User: A histidine sits among the helices of this binding site, with acidic and oily side chains for neighbours. The target is a DUF4296 domain-containing protein from Hymenobacter, possibly just one domain of it, and the binder is an 88-residue minibinder.

Target: MKRISRCLSAVRRALPLAGLPALLTALLLTASACQKAEEVPAPAQLLPPDKMVGLLIELHTLEARTEAAALPPDSSRALFQQEKKKLYWRHEVSDSIFAQSFRYYAVRGKELNTIYQSVIDSLDAREKVVK

Starting binder: MSQQRRQRIRRRMRRIALRVRRRQRNANGNGGHFTGFLDYFIEPMVEAFIELVPDNDDELEAALDRFEEQLEQLFEAFLRVRRILRLL

The two are predicted to dock like this:
Amino acid sequence: MKRISRCLSAVRRALPLAGLPALLTALLLTASACQKAEEVPAPAQLLPPDKMVGLLIELHTLEARTEAAALPPDSSRALFQQEKKKLYWRHEVSDSIFAQSFRYYAVRGKELNTIYQSVIDSLDAREKVVK
Amino acid sequence: MSQQRRQRIRRRMRRIALRVRRRQRNANGNGGHFTGFLDYFIEPMVEAFIELVPDNDDELEAALDRFEEQLEQLFEAFLRVRRILRLL
Repeated sequence: MKRISRCLSAVRRALPLAGLPALLTALLLTASACQKAEEVPAPAQLLPPDKMVGLLIELHTLEARTEAAALPPDSSRALFQQEKKKLYWRHEVSDSIFAQSFRYYAVRGKELNTIYQSVIDSLDAREKVVK
Repeated sequence: MSQQRRQRIRRRMRRIALRVRRRQRNANGNGGHFTGFLDYFIEPMVEAFIELVPDNDDELEAALDRFEEQLEQLFEAFLRVRRILRLL
């Protein structure tokens, strides 16, 4: 067998401390470390960007309406939490899957910024129609 | 990375996030519930970025700068959205 195949076989034997198996083990560990930035895994039910845009528009609108109600702080937080649960129910999403999807896009930077640009563009279009 | 180092970095990230929030609040006035809305996103951002922090200290400051930059962009977007919603 060629040297590459022997090195892979030596790693599979998991016994010899010859330099080739140790080197392959080190390369595998290095590859895992090099993938850390991309190892934030997509959640099983990753919300697509257009769904994130819609949810964020509604979440921000809910926050703005709750703020306008001028309630005491504890009442305002309770109202927001209650209405947020109803929003998630209507869209058939959980707070957990939204948070996981948000984290996924946040670490990628450009994707979250693009999502928010779409939120802003959509609200801007609504504002121009009202005016 | 040790659990103690991880917790020290989380505390540092939280301090960064509160500084960013204070800068945004001072520039745009006290929003009351809106400040609480920003706080809702601080922990998700910390938990997102703590997994990207390198094990060596040479790269730590760059990682914290990326976290701060992303959080500043996020909060700036939040304020732009809030301004548009006030006009609607």

How do they meet?

Reply: Mainly through the binder's second and third helices. That histidine, the target's His60, touches binder residues from both. All structures and binding effects here are computed, with nothing measured in an assay. Each step is compared with the working design, the best so far.

User: In the third helix, the binder's Gln70 hydrogen-bonds to the target's Asn113, and its Ile84 rests on Ile120 and Leu123. After Q70L and I84F, how well does it bind?

Reply: Probably far less well. Leu70 meets the target's Leu112 and Asn113 but cannot supply the hydrogen bond, while Phe84 lies against Arg126 and Glu127. The whole binder shifts, loosening its hold on the target's Phe102 and Val107. Either edit could be responsible, and neither is kept.

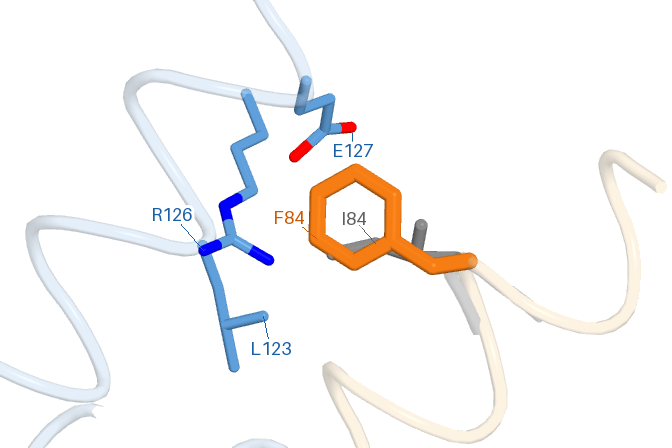
I84F near the target's Leu123, Arg126 and Glu127, with the old binder laid onto the new pose, the old side chain gray, the new one orange and target residues blue. Dashes in these pictures mark polar contacts in a single prediction; the description keeps to bonds found in a majority of the models.

User: The binder's terminal Leu88 touches the target's Arg126, Glu127 and Val130. Assess whether L88Q damages binding.

Reply: It doesn't; predicted binding is stable. Gln88 finds no lasting partner, which suggests that this end of the chain contributes little. The working design is unchanged.

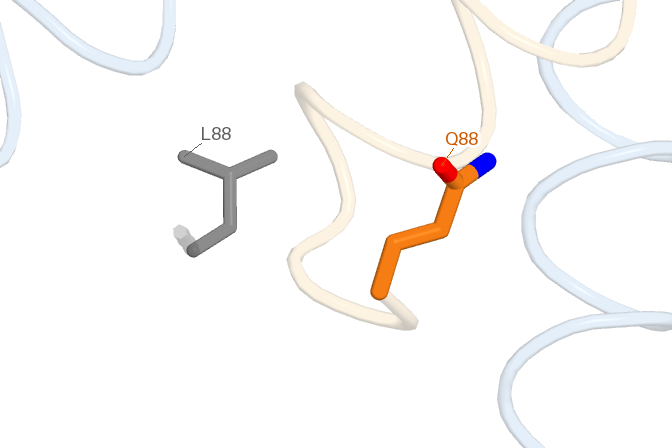
L88Q, with the old binder laid onto the new pose and no target residue near enough to draw.

User: His33, in a binder loop, sits against the target's Glu63 and Thr66 and hydrogen-bonds to Ser76. Suppose H33K were present. Would this become a poorer binder?

Reply: Yes, a poorer one in the prediction. Despite the acids nearby, Lys33 settles on nothing. A compact ring that both packs and hydrogen-bonds seems to suit this spot better than a flexible positive charge, so His33 stays.

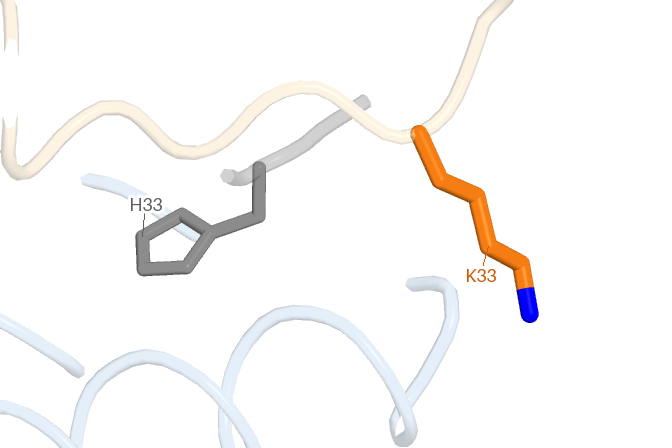
H33K, with the old binder laid onto the new pose and no target residue within drawing range.

User: Phe49, in the binder's second helix, covers the target's Ala106 and Val107. Give a verdict on F49M: tighter, looser, or the same binding?

Reply: About the same, as modelled. Met49 only grazes Ala106, and the binder's Gln70 loses its hydrogen bond to Asn113. The contacts don't explain why this costs so little. Phe49 remains.

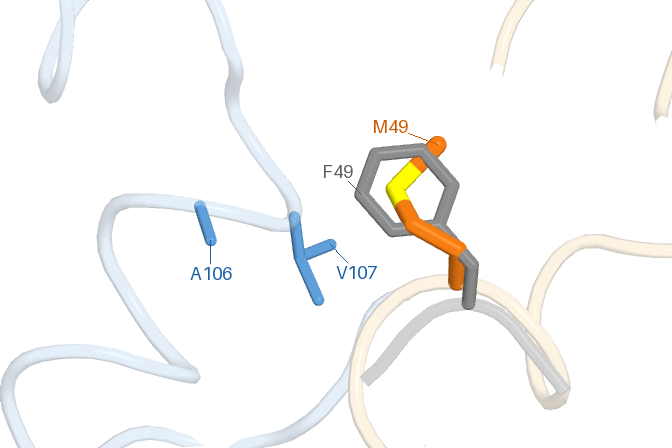
F49M beside the target's Ala106 and Val107.

User: The binder's Leu85 nestles among the target's His60, Ala64 and Leu123. How well does it bind after L85F?

Reply: Probably less well than before. Phe85 keeps Ala64 and Leu123 but trades His60 for Thr61. The broad, rigid ring may fit this niche less neatly than a branched leucine, and the edit is dropped.

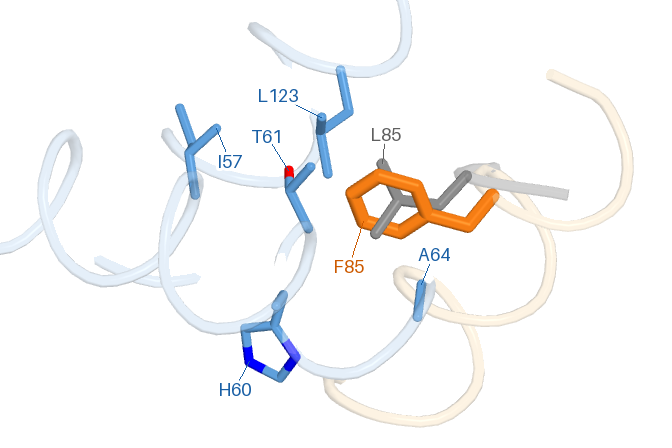
L85F among the target's Ile57, His60, Thr61, Ala64 and Leu123.

User: The binder's Met45 brushes the target's Phe102 and Ala106, and Gln70 has its bond to Asn113. Do M45H and Q70E together damage binding?

Reply: They do; predicted binding suffers. His45 brushes the same residues, while Glu70 loses the hydrogen bond and only skims Ala106. Putting a polar ring and a charge beside an oily patch may be costly, though their shares can't be separated. Both are discarded.

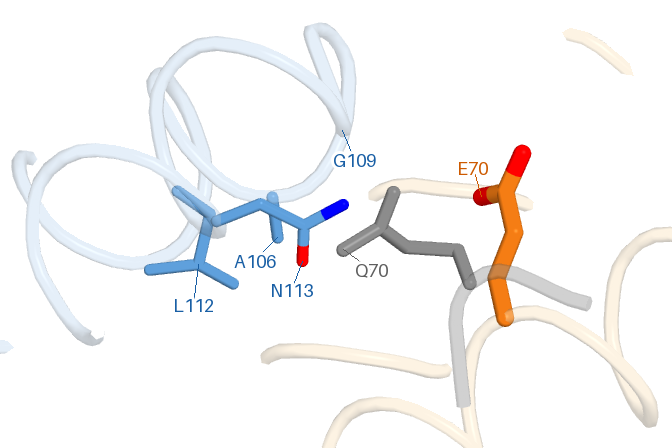
Q70E with the target's Ala106, Gly109, Leu112 and Asn113.

User: The binder's Glu51 has no regular partner, and its Leu74 lies against the target's Phe102 and Tyr116. With E51K and L74I, would it be a poorer binder?

Reply: Yes, it is expected to be poorer. Lys51 makes only glancing contact with the target's Ala37 and Glu38, and Ile74 leaves both aromatic rings for Leu112. Isoleucine branches closer to the backbone, which could spoil that fit, but it isn't tested alone. The pair is set aside.

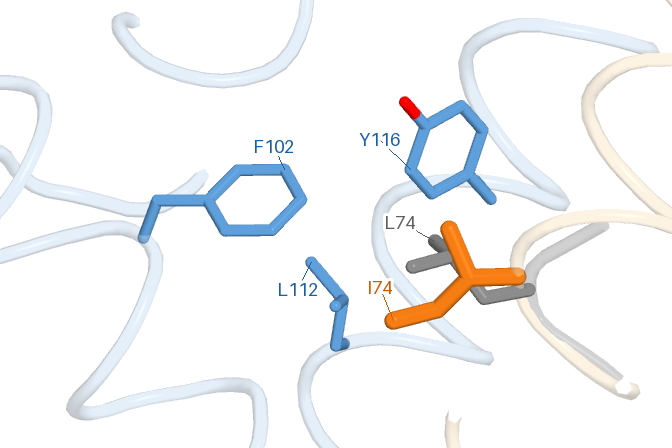
L74I with the target's Phe102, Leu112 and Tyr116.

User: The binder's Phe34 lightly touches the target's Glu63, and its Phe41 leans on Phe102. What is the verdict on F34A with F41W?

Reply: Much the same predicted binding. Ala34 just reaches the target's Glu67. Trp41 keeps Phe102 and hydrogen-bonds to Glu63, as its ring NH allows, while the binder's Phe37 loses His60. Gains and losses may cancel, and the working design stands.

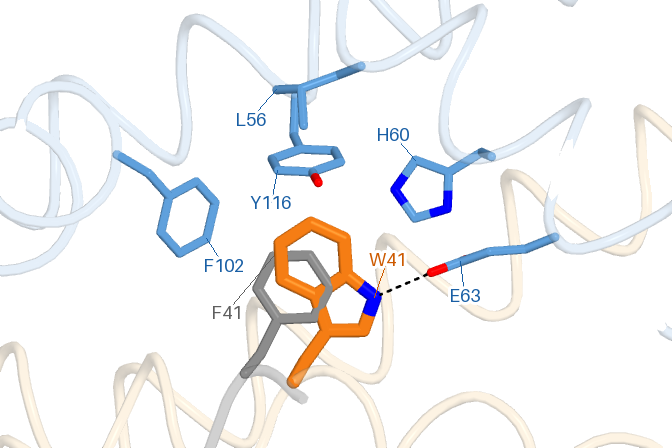
F41W among the target's Leu56, His60, Glu63, Phe102 and Tyr116.

User: Back to the binder's Phe49, over the target's Ala106 and Val107. After F49L, how well does it bind?

Reply: Probably far less well. Leu49 holds Val107 but not Ala106, and the binder's Gln70 again loses Asn113. Methionine gives up similar contacts without the penalty, so these losses don't account for the size of the drop. Phe49 stays.

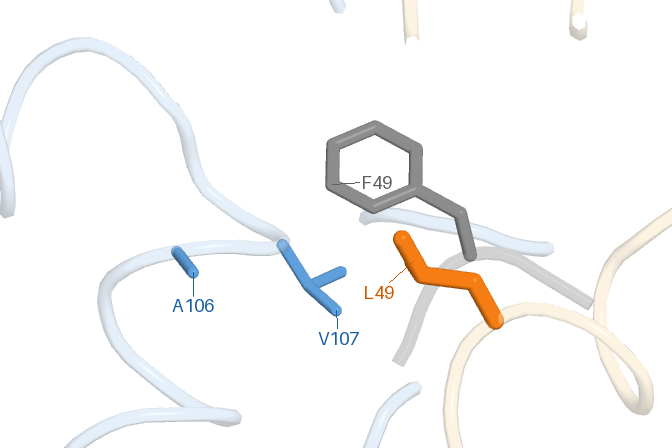
F49L next to the target's Ala106 and Val107.

User: The binder's Pro44 grazes the target's Arg103, and its Phe78 sits against His60 and Tyr116. Assess whether P44L with F78Y damages binding.

Reply: It doesn't; computed binding improves. Leu44 spreads over the target's Ala99, Phe102 and Arg103. Tyr78 keeps His60 and trades Tyr116 for Glu63, to which it hydrogen-bonds, and the binder's Phe41 gains Leu56. Leucine plausibly fills an oily gap and restores a helical backbone NH, while tyrosine's hydroxyl suits the acid. Neither can take sole credit, and both enter the working design.

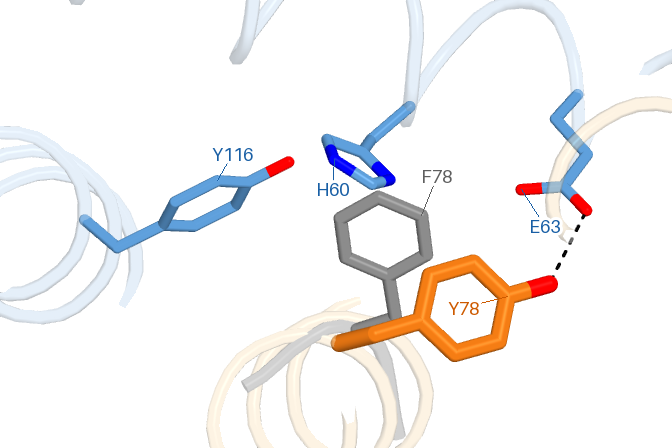
F78Y with the target's His60, Glu63 and Tyr116.

User: The binder's Phe34 now rests on the target's Glu63 and Phe80, and Leu44 on Ala99, Phe102 and Arg103. Suppose F34I and L44F were present. Would it bind more poorly?

Reply: Yes, according to the prediction. Ile34 falls out of regular contact, and Phe44 swaps the target's Arg103 for Phe98. The binder's Phe37, Phe41 and Val81 each lose a leucine partner on the target. The lost ring at 34 or the added bulk at 44 could be unsettling the fit, and neither edit is kept.

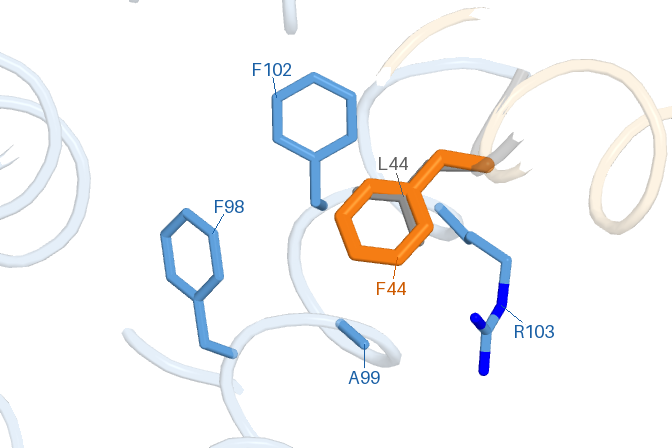
L44F with the target's Phe98, Ala99, Phe102 and Arg103.

User: The binder's Phe49 still covers the target's Ala106 and Val107. On this working design, is F49L tighter, looser, or the same?

Reply: About the same by prediction, unlike its large cost earlier. Leu49 only skims both residues, and the binder's Gln70 loses Asn113 once more. Perhaps Leu44 and Tyr78 make the interface less reliant on this spot, so an edit's effect can depend on its background. Phe49 is retained.

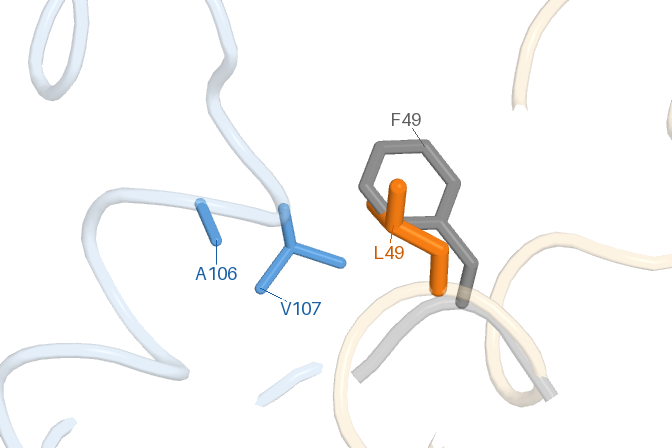
F49L alongside the target's Ala106 and Val107.

User: Gly36, at the start of the binder's second helix, has no consistent contact with the target. How well does the design bind after G36P?

Reply: Probably better than before. Pro36 tucks against the target's Glu63 and Phe80. The backbones of the binder's Phe34 and Phe37 gain hydrogen bonds to Glu67 and Glu63 respectively, though Phe37 leaves His60. Proline fits well at a helix start and may stiffen this stretch so that its backbone faces the acids. G36P joins the working design.

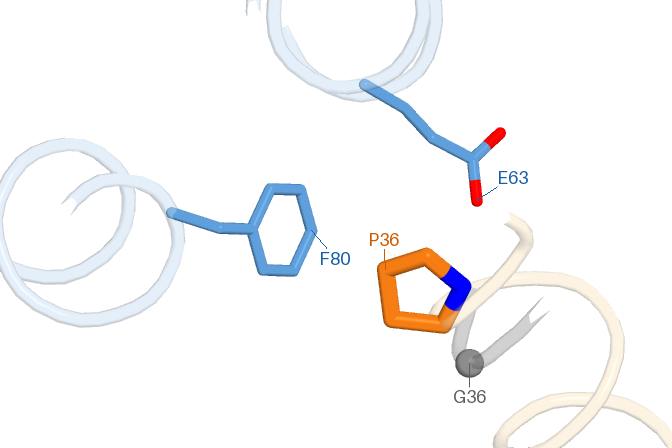
G36P with the target's Glu63 and Phe80.

User: The binder's Gln73 touches and hydrogen-bonds to the target's Asn113. Does Q73E damage binding?

Reply: It doesn't; modelled binding holds steady. Glu73 keeps those interactions and adds a salt bridge to the target's Lys110. An exposed charge pair may only repay the cost of displacing water. Gln73 stays.

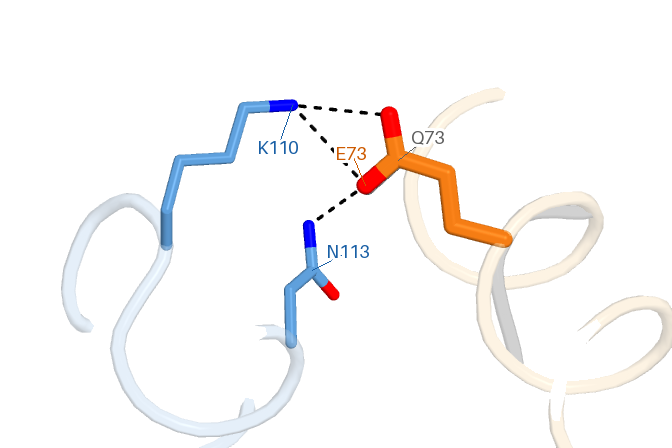
Q73E with the target's Lys110 and Asn113.

User: Thr35, in the binder's loop, just brushes the target's Glu63. Would T35V make this a poorer binder?

Reply: Yes, a poorer one is predicted. Val35 skims Glu63 and Glu67, while the binder's Gln73 and Arg82 lose their packing against Asn113 and Glu63 respectively. Valine has threonine's shape without its hydroxyl, so this acidic neighbourhood may prefer something polar. Thr35 is kept.

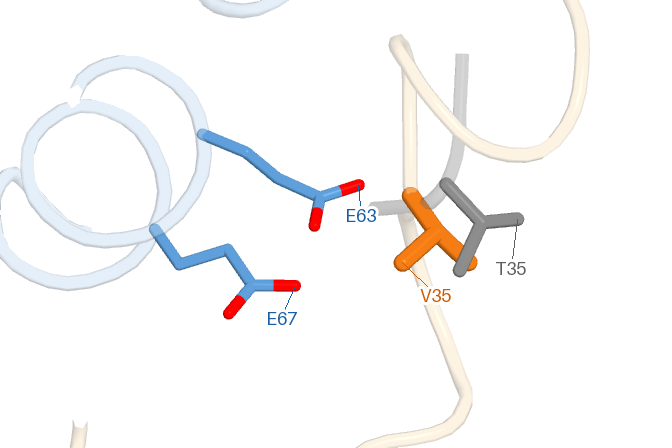
T35V near the target's Glu63 and Glu67.

User: The binder's Thr35 still brushes Glu63, and its Phe41 contacts the target's Leu56, His60, Phe98 and Phe102. Give a verdict on T35R with F41V.

Reply: Roughly the same, as computed. Arg35 lies against Glu63 and forms a salt bridge with Glu67, but the binder's His33 and Phe34 lose their backbone bonds to Glu67. Val41 keeps only Phe102, and the binder's Phe37 takes over Leu56, His60 and Phe98. These exchanges seem to balance, and neither edit is adopted.

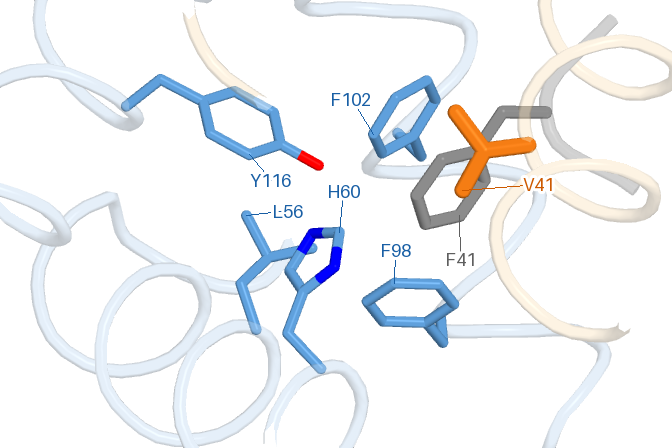
F41V among the target's Leu56, His60, Phe98, Phe102 and Tyr116.

User: Which design comes out best?

Reply: The one carrying G36P, P44L and F78Y. It is predicted to bind far better than the start, with a confidently modelled interface.

Final binder: MSQQRRQRIRRRMRRIALRVRRRQRNANGNGGHFTPFLDYFIELMVEAFIELVPDNDDELEAALDRFEEQLEQLFEAYLRVRRILRLL

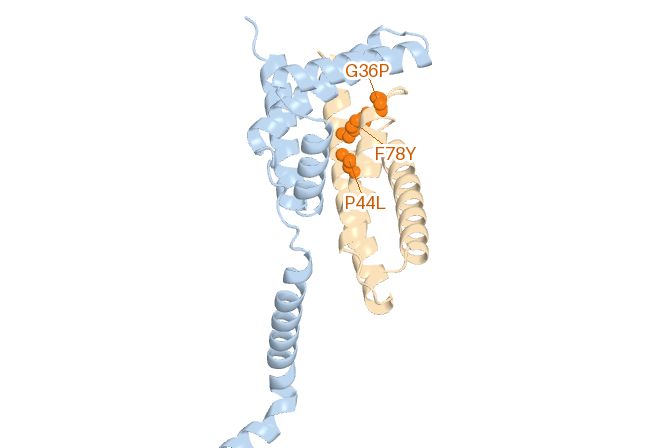
The whole final complex, with the target pale blue, the binder pale orange and side chains that differ from the start as orange spheres.

User: So what does this target want from a binder?

Reply: The predictions favor oily side chains of the right shape across its helices: binder Leu44 and Leu74 against the target's Phe102, and Leu85 between His60 and Leu123. The binder's Phe37 and Phe41 share this core, and Phe37 appears able to cover for a smaller neighbour. At the target's acidic Glu63 and Glu67, they favor hydrogen bonding from binder Tyr78, His33 and the backbone around Pro36, with Phe34 alongside and a polar residue at 35. The support for Leu44, Leu74, Tyr78 and Phe34 comes from paired edits and is less certain.

Binder positions 73 and 88 look tolerant, while phenylalanine is the safer choice at 49. The predictions argue against lysine at 33, valine at 35 and phenylalanine at 85, and against counting on an added salt bridge to tighten binding.